The target was a transcriptional regulator of the ArsR family from Alphaproteobacteria. Its binding site was a mostly helical surface, rich in leucine and alanine and bordered by polar and charged side chains.

Target sequence: MPDTNSSPLHELQQQAGEAASLLKLLANERRLLILCHLVGGEATVSELREVAGLSQSAASQHLAKMRADGLVEGRKTGLQVHYSIADPRLVGILSHLKAQFCTAAEAFDR

Starting design, an 82-residue minibinder: SAHELLQAFQRYFANLVAGLLREILEGTGSPELRPIFADVEAARRALLAVDPDGGEAAYRRQTRLVDEFVAAAAEYRRRANQ

The predicted pose of the binder on its target:
């Protein structure tokens, strides 16, 4: 339902807030490594903790925060959760940046 | 490197945020937002000037500058909603 809060200026403010939140969330090298790995497909917490150099609990905390903020989503398969990127804007951006700045030693899918 | 990837991502989003706030400034024409937008632009420039090859010190400075940029953008958005 349209209302006065759907004006072009309101949408710009909302978009600026979302972009600033992404900037702050991804000012973390560990989270960025996790997301870049997920560009190549879904992964478990165990795989992502290894990529990011984190304990299982620390990786789970990062993933929970990113899920709460809409960046990733989880799919439960038995006792494991498989994470994937939920924000389609990130797939294109991360794919481009990953191709330019990452090596095979950084555990990114090619 | 991981630091270069981080800076490239931060550059993309800092430019996006600043561009959106500029559109708001142009759409409202509010003189009260101009100095606050100038603060946002100064913070963006400082963040984008960090040398990605400057090691751990550059990484720590970059993290601080992201926080400063986000705070400036938040103040801008708060004033634009008044």
């Amino acid at each position: 339902m349209p209302d006065t809060n759907s004006s072009p200026l309101h949408e710009l403010q909302q978009q600026a807030g979302e972009a600033a939140s992404l900037l702050k969330l991804l000012a973390n090298e560990r989270r960025l490594l996790i997301l870049c790995h997920l560009v190549g497909g879904e992964a478990t917490v165990s795989e992502l903790r290894e990529v990011a150099g984190l304990s299982q609990s620390a990786a789970s905390q990062h993933l929970a925060k990113m899920r709460a903020d809409g960046l990733v989503e989880g799919r439960k398969t038995g006792l494991q959760v498989h994470y994937s990127i939920a924000d389609p804007r990130l797939v294109g951006i991360l794919s481009h940046l990953k191709a330019q700045f990452c090596t095979a030693a950084e555990a990114f899918d090619r | 490197s991981a630091h270069e990837l981080l800076q490239a991502f931060q550059r993309y989003f800092a430019n996006l945020v600043a561009g959106l706030l500029r559109e708001i400034l142009e759409g409202t024409g509010s003189p009260e937002l101009r100095p606050i937008f100038a603060d946002v632009e100064a913070a963006r420039r400082a963040l984008l000037a960090v040398d990605p090859d400057g090691g751990e010190a550059a990484y720590r400075r970059q993290t601080r500058l992201v926080d400063e940029f986000v705070a400036a953008a938040a103040e801008y958005r708060r004033r634009a909603n008044q």

The binder laid its first helix along the hydrophobic surface, while its third helix added packing, hydrogen bonds and a salt bridge. All structures and effects on binding came from a predictive model and its assessment of the interface, not from measurement.

In the first step, p.Arg77Ser ranked worse than the starting design. Arg77, on the binder's third helix, had hydrogen-bonded to the backbone of target Gln13 and rested against Ala16 and Gly17. Serine kept no stable contact, probably because it was too short to reach.

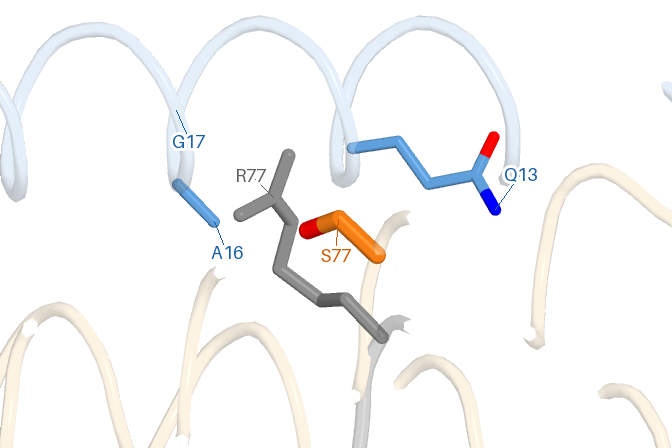
The p.Arg77Ser mutation near target Gln13, Ala16 and Gly17, with the old side chain gray, the new one orange and target residues blue. Throughout, dashed lines are the polar contacts of just the one model drawn; the text follows the consensus of the predictions, so the two can differ.

The pair p.Leu21Phe + p.Ile24Val was predicted to be damaging. On the first helix, binder Leu21 had covered target Ala16, and binder Ile24 had met target Leu12 and Gln13. The variant could not be placed reliably. Crowding by the phenyl ring was one possible cause, but the mutations were not separated.

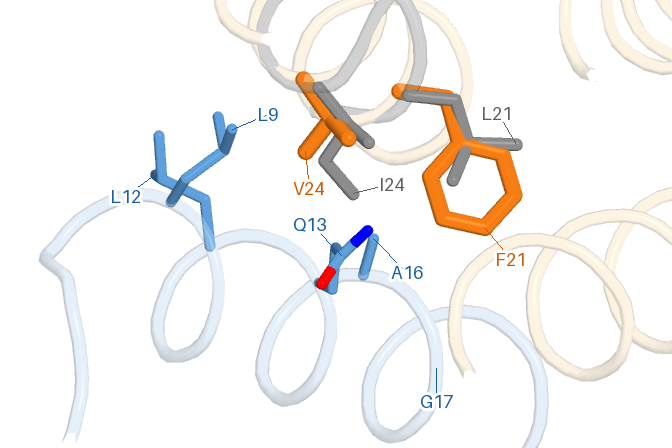
Mutations p.Leu21Phe + p.Ile24Val beside target Leu12, Gln13 and Ala16.

Next, p.Tyr12Val + p.Val17Ile ranked far worse than the start. Binder Tyr12 had lain against target Ile93, and binder Val17 against target Ala19 and Ala20. With no dependable model of the complex, lost reach at position 12 could not be distinguished from excess bulk at position 17.

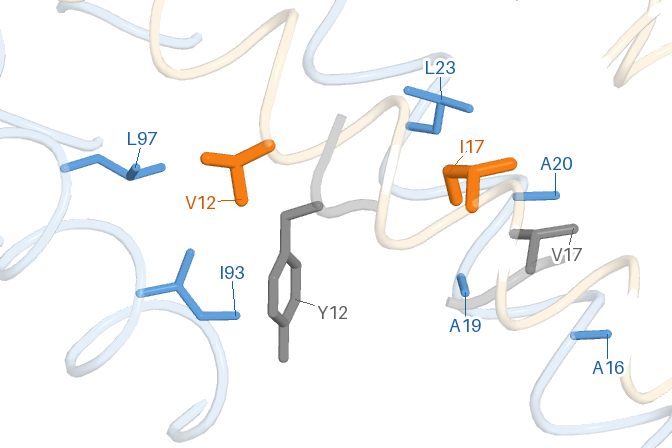
The p.Tyr12Val + p.Val17Ile variant laid onto the earlier pose, with target Ala19, Ala20 and Ile93.

The combination p.Gly27Ala + p.Ala73Val ranked better and became the best design so far. Neither original residue had held a steady contact, whereas binder Ala27 now grazed target Leu9 and binder Val73 grazed target Ala20. Elsewhere, binder His3 gained a hydrogen bond to target Glu29, and binder Arg77 lost its packing against target Ala16. The added nonpolar surface, or alanine's greater helix propensity, may have helped, though neither mutation could be credited alone.

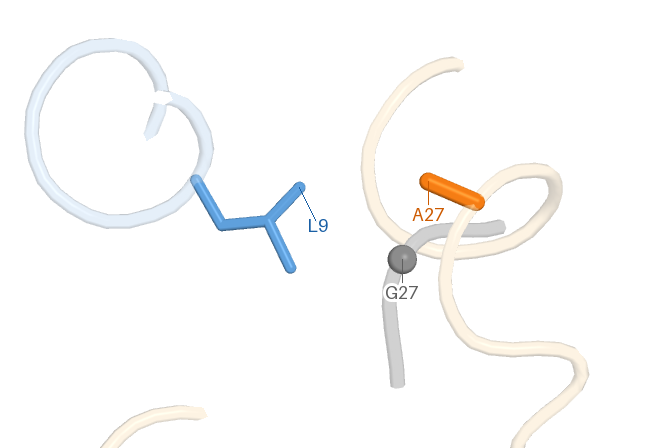
The p.Gly27Ala mutation next to target Leu9.

On that background, p.Ala2Ser + p.Leu21Gly was far inferior by the score. Binder Ala2 had touched target Glu29 and Leu33, binder Leu21 had covered target Ala16, and the variant's placement was uncertain. Glycine removes a hydrophobic side chain and tends to loosen helices, making it the likelier cause, although serine may have contributed.

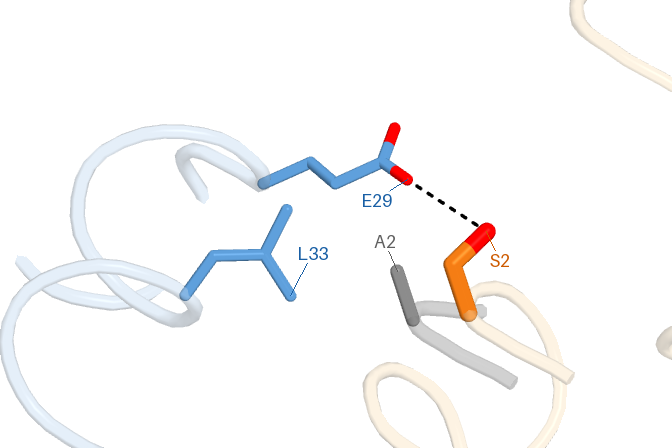
The p.Ala2Ser mutation with target Glu29 and Leu33.

The single mutation p.Ala8Trp was predicted to be severely damaging. Alanine had sat against target Phe101, and tryptophan reached both Phe101 and Leu97. However, binder His3 lost its hydrogen bond to target Glu29, and binder Tyr12 left target Ile93. The bulky indole apparently gained local contact at the expense of the fit elsewhere along the first helix.

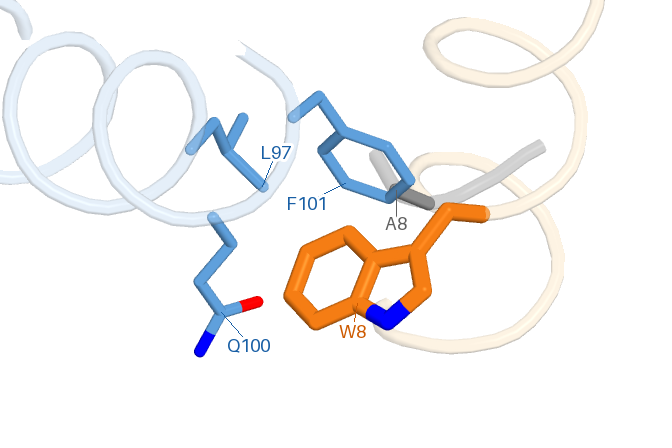
The p.Ala8Trp mutation among target Leu97, Gln100 and Phe101.

With p.His3Lys + p.Glu4Met, the ranking was essentially unchanged, and the pair was not retained. Lysine only brushed target Glu29, giving up histidine's hydrogen bond and packing, while methionine settled against target Phe101, which glutamate had scarcely reached. Either both effects were small or they offset each other.

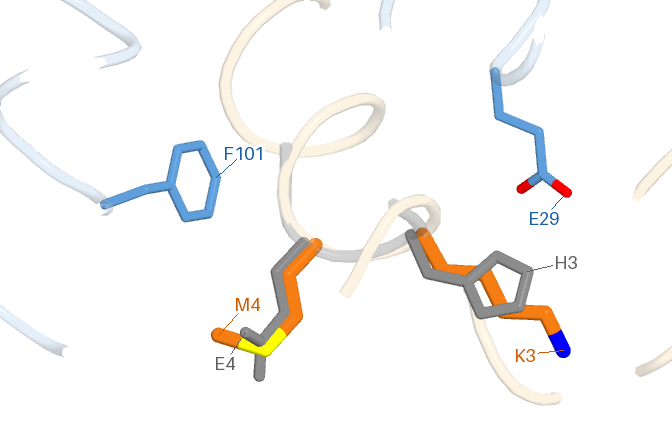
Mutations p.His3Lys + p.Glu4Met with target Glu29 and Phe101.

The pairing p.His3Lys + p.Tyr12Phe ranked far below the best design so far. Lysine again gave up the hydrogen bond to target Glu29, while phenylalanine kept target Ile93 and added Leu97. Farther away, binder Leu21 lost target Ala16, and target Lys24 lost both its packing with binder Val66 and its salt bridge with binder Asp67. Removal of the tyrosine hydroxyl may have mattered, but the methionine in the preceding step could also have masked a cost of lysine.

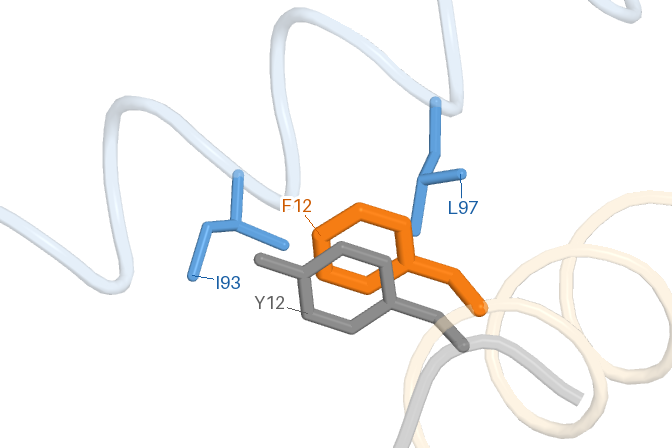
The p.Tyr12Phe mutation beside target Ile93 and Leu97.

By the score, p.Arg77Met was greatly inferior. Methionine leaned on target Gln13 but lacked arginine's hydrogen bond to that residue's backbone and its contact with target Gly17. Binder Ile24 gained target Leu9, while binder Leu21 lost target Ala16. Together with the serine variant, this suggested that position 77 needed both length and a hydrogen-bond donor.

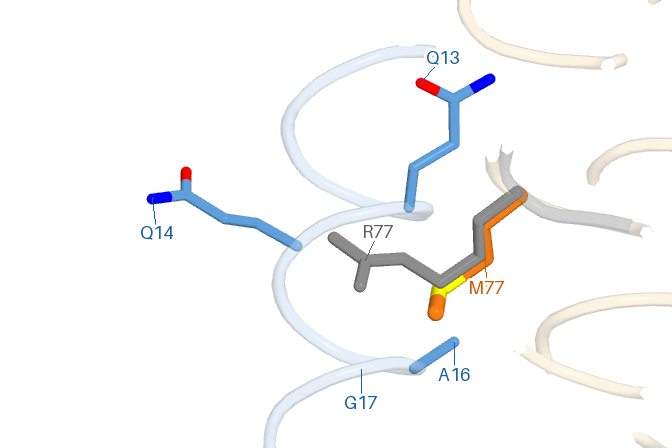
The p.Arg77Met mutation near target Gln13, Ala16 and Gly17.

The step p.Leu5Phe + p.Leu47Gly was predicted to be highly damaging. Binder Leu5 had nestled among target Leu32, Cys36 and Phe101, whereas Leu47, on the binder's second helix, had only skimmed target Leu23. No trustworthy arrangement emerged. The ring may have overfilled its site, or glycine may have destabilized the binder's fold.

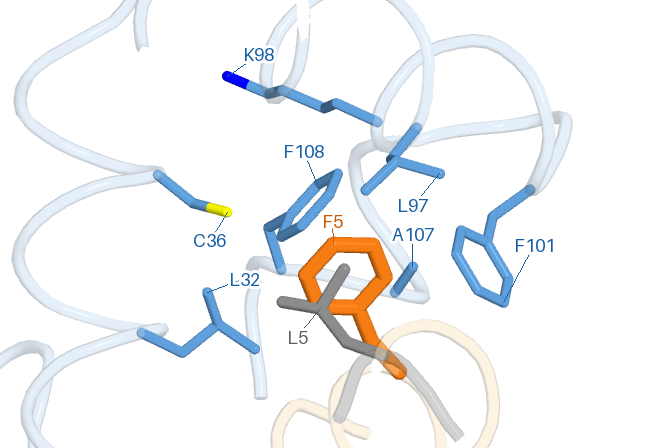
The p.Leu5Phe mutation laid onto the earlier pose, with target Leu32, Cys36 and Phe101.

On its own, p.Phe13Met was predicted to be advantageous and was carried forward. Methionine met the same target residues as phenylalanine: Ala19, Leu22, Leu23 and Ile93. Binder Phe9 gained target Ile93 and binder Tyr12 gained target His96, although binder Leu5 and Val66 lost target Phe101 and Lys24, respectively. A flexible hydrophobic chain plausibly fitted this aliphatic patch more comfortably than a rigid ring.

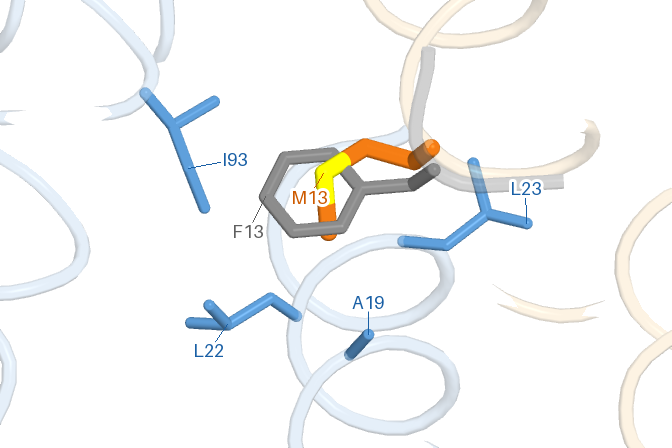
The p.Phe13Met mutation among target Ala19, Leu22, Leu23 and Ile93.

Introducing p.Leu6Tyr + p.Val70Tyr made the design rank much worse. Binder Leu6 had fitted against target Ala27 and Leu32, and binder Val70 against target Lys24. The new complex was too uncertain to interpret, but large, partly polar rings may not have fitted where smaller aliphatic groups had sat.

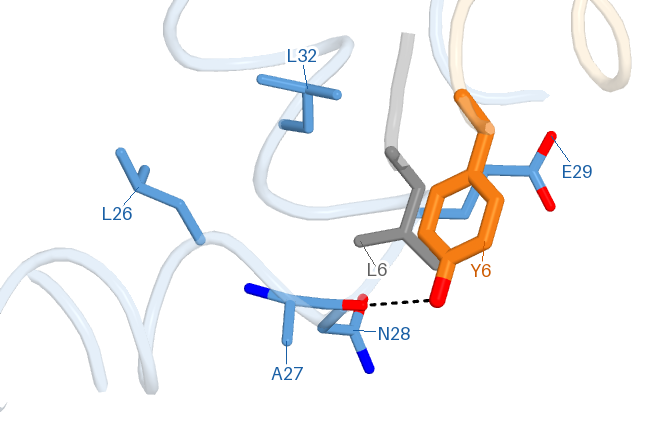
The p.Leu6Tyr mutation near target Ala27, Glu29 and Leu32.

The variant p.Tyr12Ile + p.Tyr59Leu was superior by the score and became the best design so far. Binder Ile12 kept target Ile93 and exchanged His96 for Leu97, while binder Leu59 gave up tyrosine's faint contact with target loop residues Ala27 and Asn28. Binder Glu4 and Leu5 gained target Phe101, and Leu5 also reached target Leu97, but binder Met13 lost target Ile93. Isoleucine may have matched its aliphatic partners better, although an indirect benefit from position 59 remained possible.

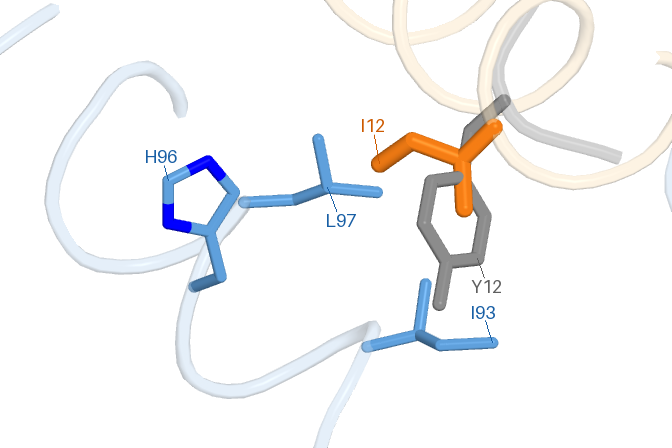
The p.Tyr12Ile mutation with target Ile93, His96 and Leu97.

Against this design, p.Ala8Phe + p.Leu20Asn ranked far worse. Binder Ala8 had faced target Phe101, and binder Leu20 had covered target Gln15 and Ala16. The variant had no reliable placement. The result agreed with the earlier cost of a large ring at position 8, but replacing a packing leucine with polar asparagine could also have explained it.

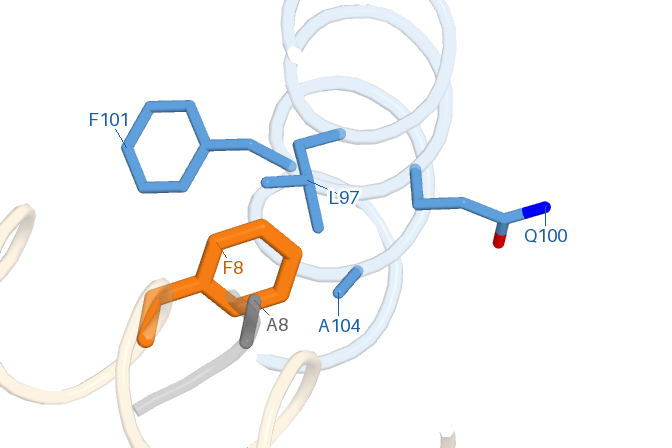
The p.Ala8Phe mutation near target Leu97, Gln100 and Phe101.

The mutation p.Phe9Ile was predicted to be strongly damaging. Phenylalanine had spanned target Leu26, Leu32, Ile93 and Leu97, and isoleucine retained all but Ile93. Binder Gln10 gained target Leu23, yet binder His3 lost its hydrogen bond to target Glu29, and binder Leu5 and Ile12 lost target Cys36 and Ile93, respectively. Hydrophobicity alone seemed insufficient here, and the ring's breadth probably helped seat the helix.

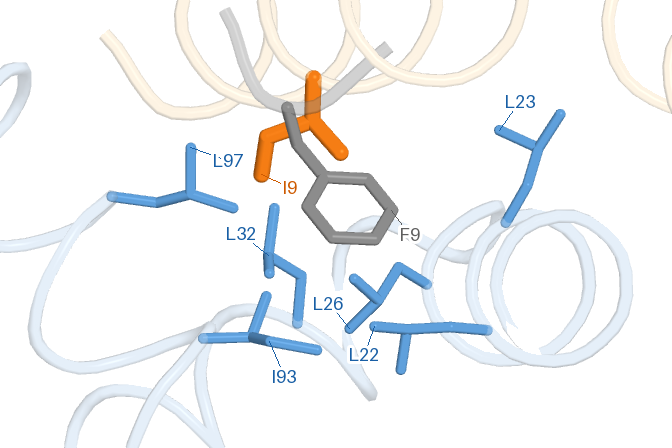
The p.Phe9Ile mutation among target Leu26, Leu32, Ile93 and Leu97.

The pair p.Ala2Pro + p.Ile24Val was predicted to be tolerated, ranking about level, and was not kept. Proline, often accommodated at the start of a helix, preserved contact with target Glu29 and Leu33 and added Phe108. Valine still met target Leu12 and Gln13. Binder Ala27 and Val70 gained packing against target Leu9 and Ala20, respectively, while binder Ile12 lost target Ile93 and binder Asn81 lost its hydrogen bond to target Gln13. Tolerance of valine here pointed to p.Leu21Phe as the likelier problem in the second step, although the backgrounds differed.

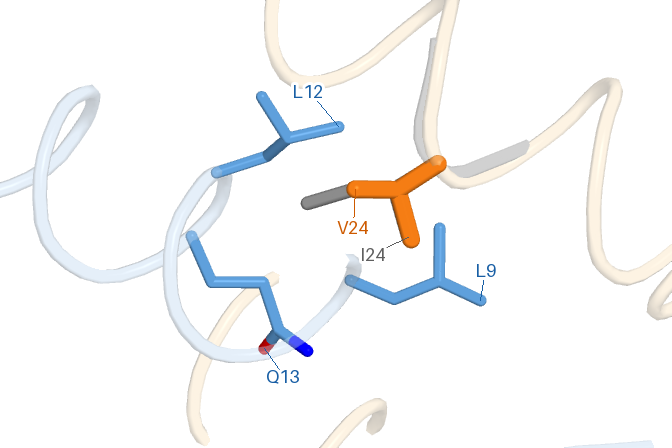
The p.Ile24Val mutation beside target Leu9, Leu12 and Gln13.

The best design overall carried p.Tyr12Ile + p.Phe13Met + p.Gly27Ala + p.Tyr59Leu + p.Ala73Val. It ranked far better than the start, and its interface was predicted with confidence.

Final sequence: SAHELLQAFQRIMANLVAGLLREILEATGSPELRPIFADVEAARRALLAVDPDGGEAALRRQTRLVDEFVAAVAEYRRRANQ

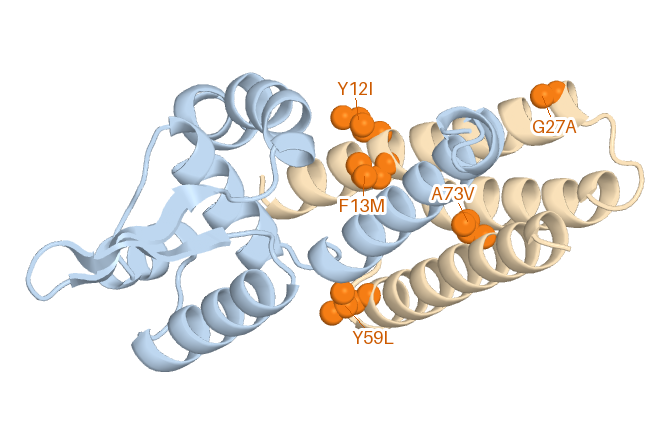
The whole final complex, with the target pale blue, the binder pale orange and side chains differing from the start as orange spheres.

Overall, the predictions favored a closely fitted hydrophobic face on the binder's first helix. Single mutations gave the clearest preferences: a small alanine at position 8 opposite target Phe101, an aromatic ring at position 9 spanning target Leu26, Leu32, Ile93 and Leu97, and a flexible methionine at position 13 against target Ala19, Leu22 and Leu23. Binder Leu5, Leu6, Ile12, Val17, Leu20, Leu21 and isoleucine or valine at position 24 extended this face, although they, like binder Ala27 and Val73, were assessed only in pairs of mutations.

On the third helix, the predictions favored a long hydrogen-bond donor, Arg77, reaching the backbone of target Gln13, and the best design also retained the salt bridge from binder Asp67 to target Lys24. They disfavored bulk at binder position 8, isoleucine at position 9 and short or nonpolar residues at position 77. Less certainly, they argued against aromatic rings at positions 5, 6, 21 and 70, and against glycine or asparagine in place of helical leucines.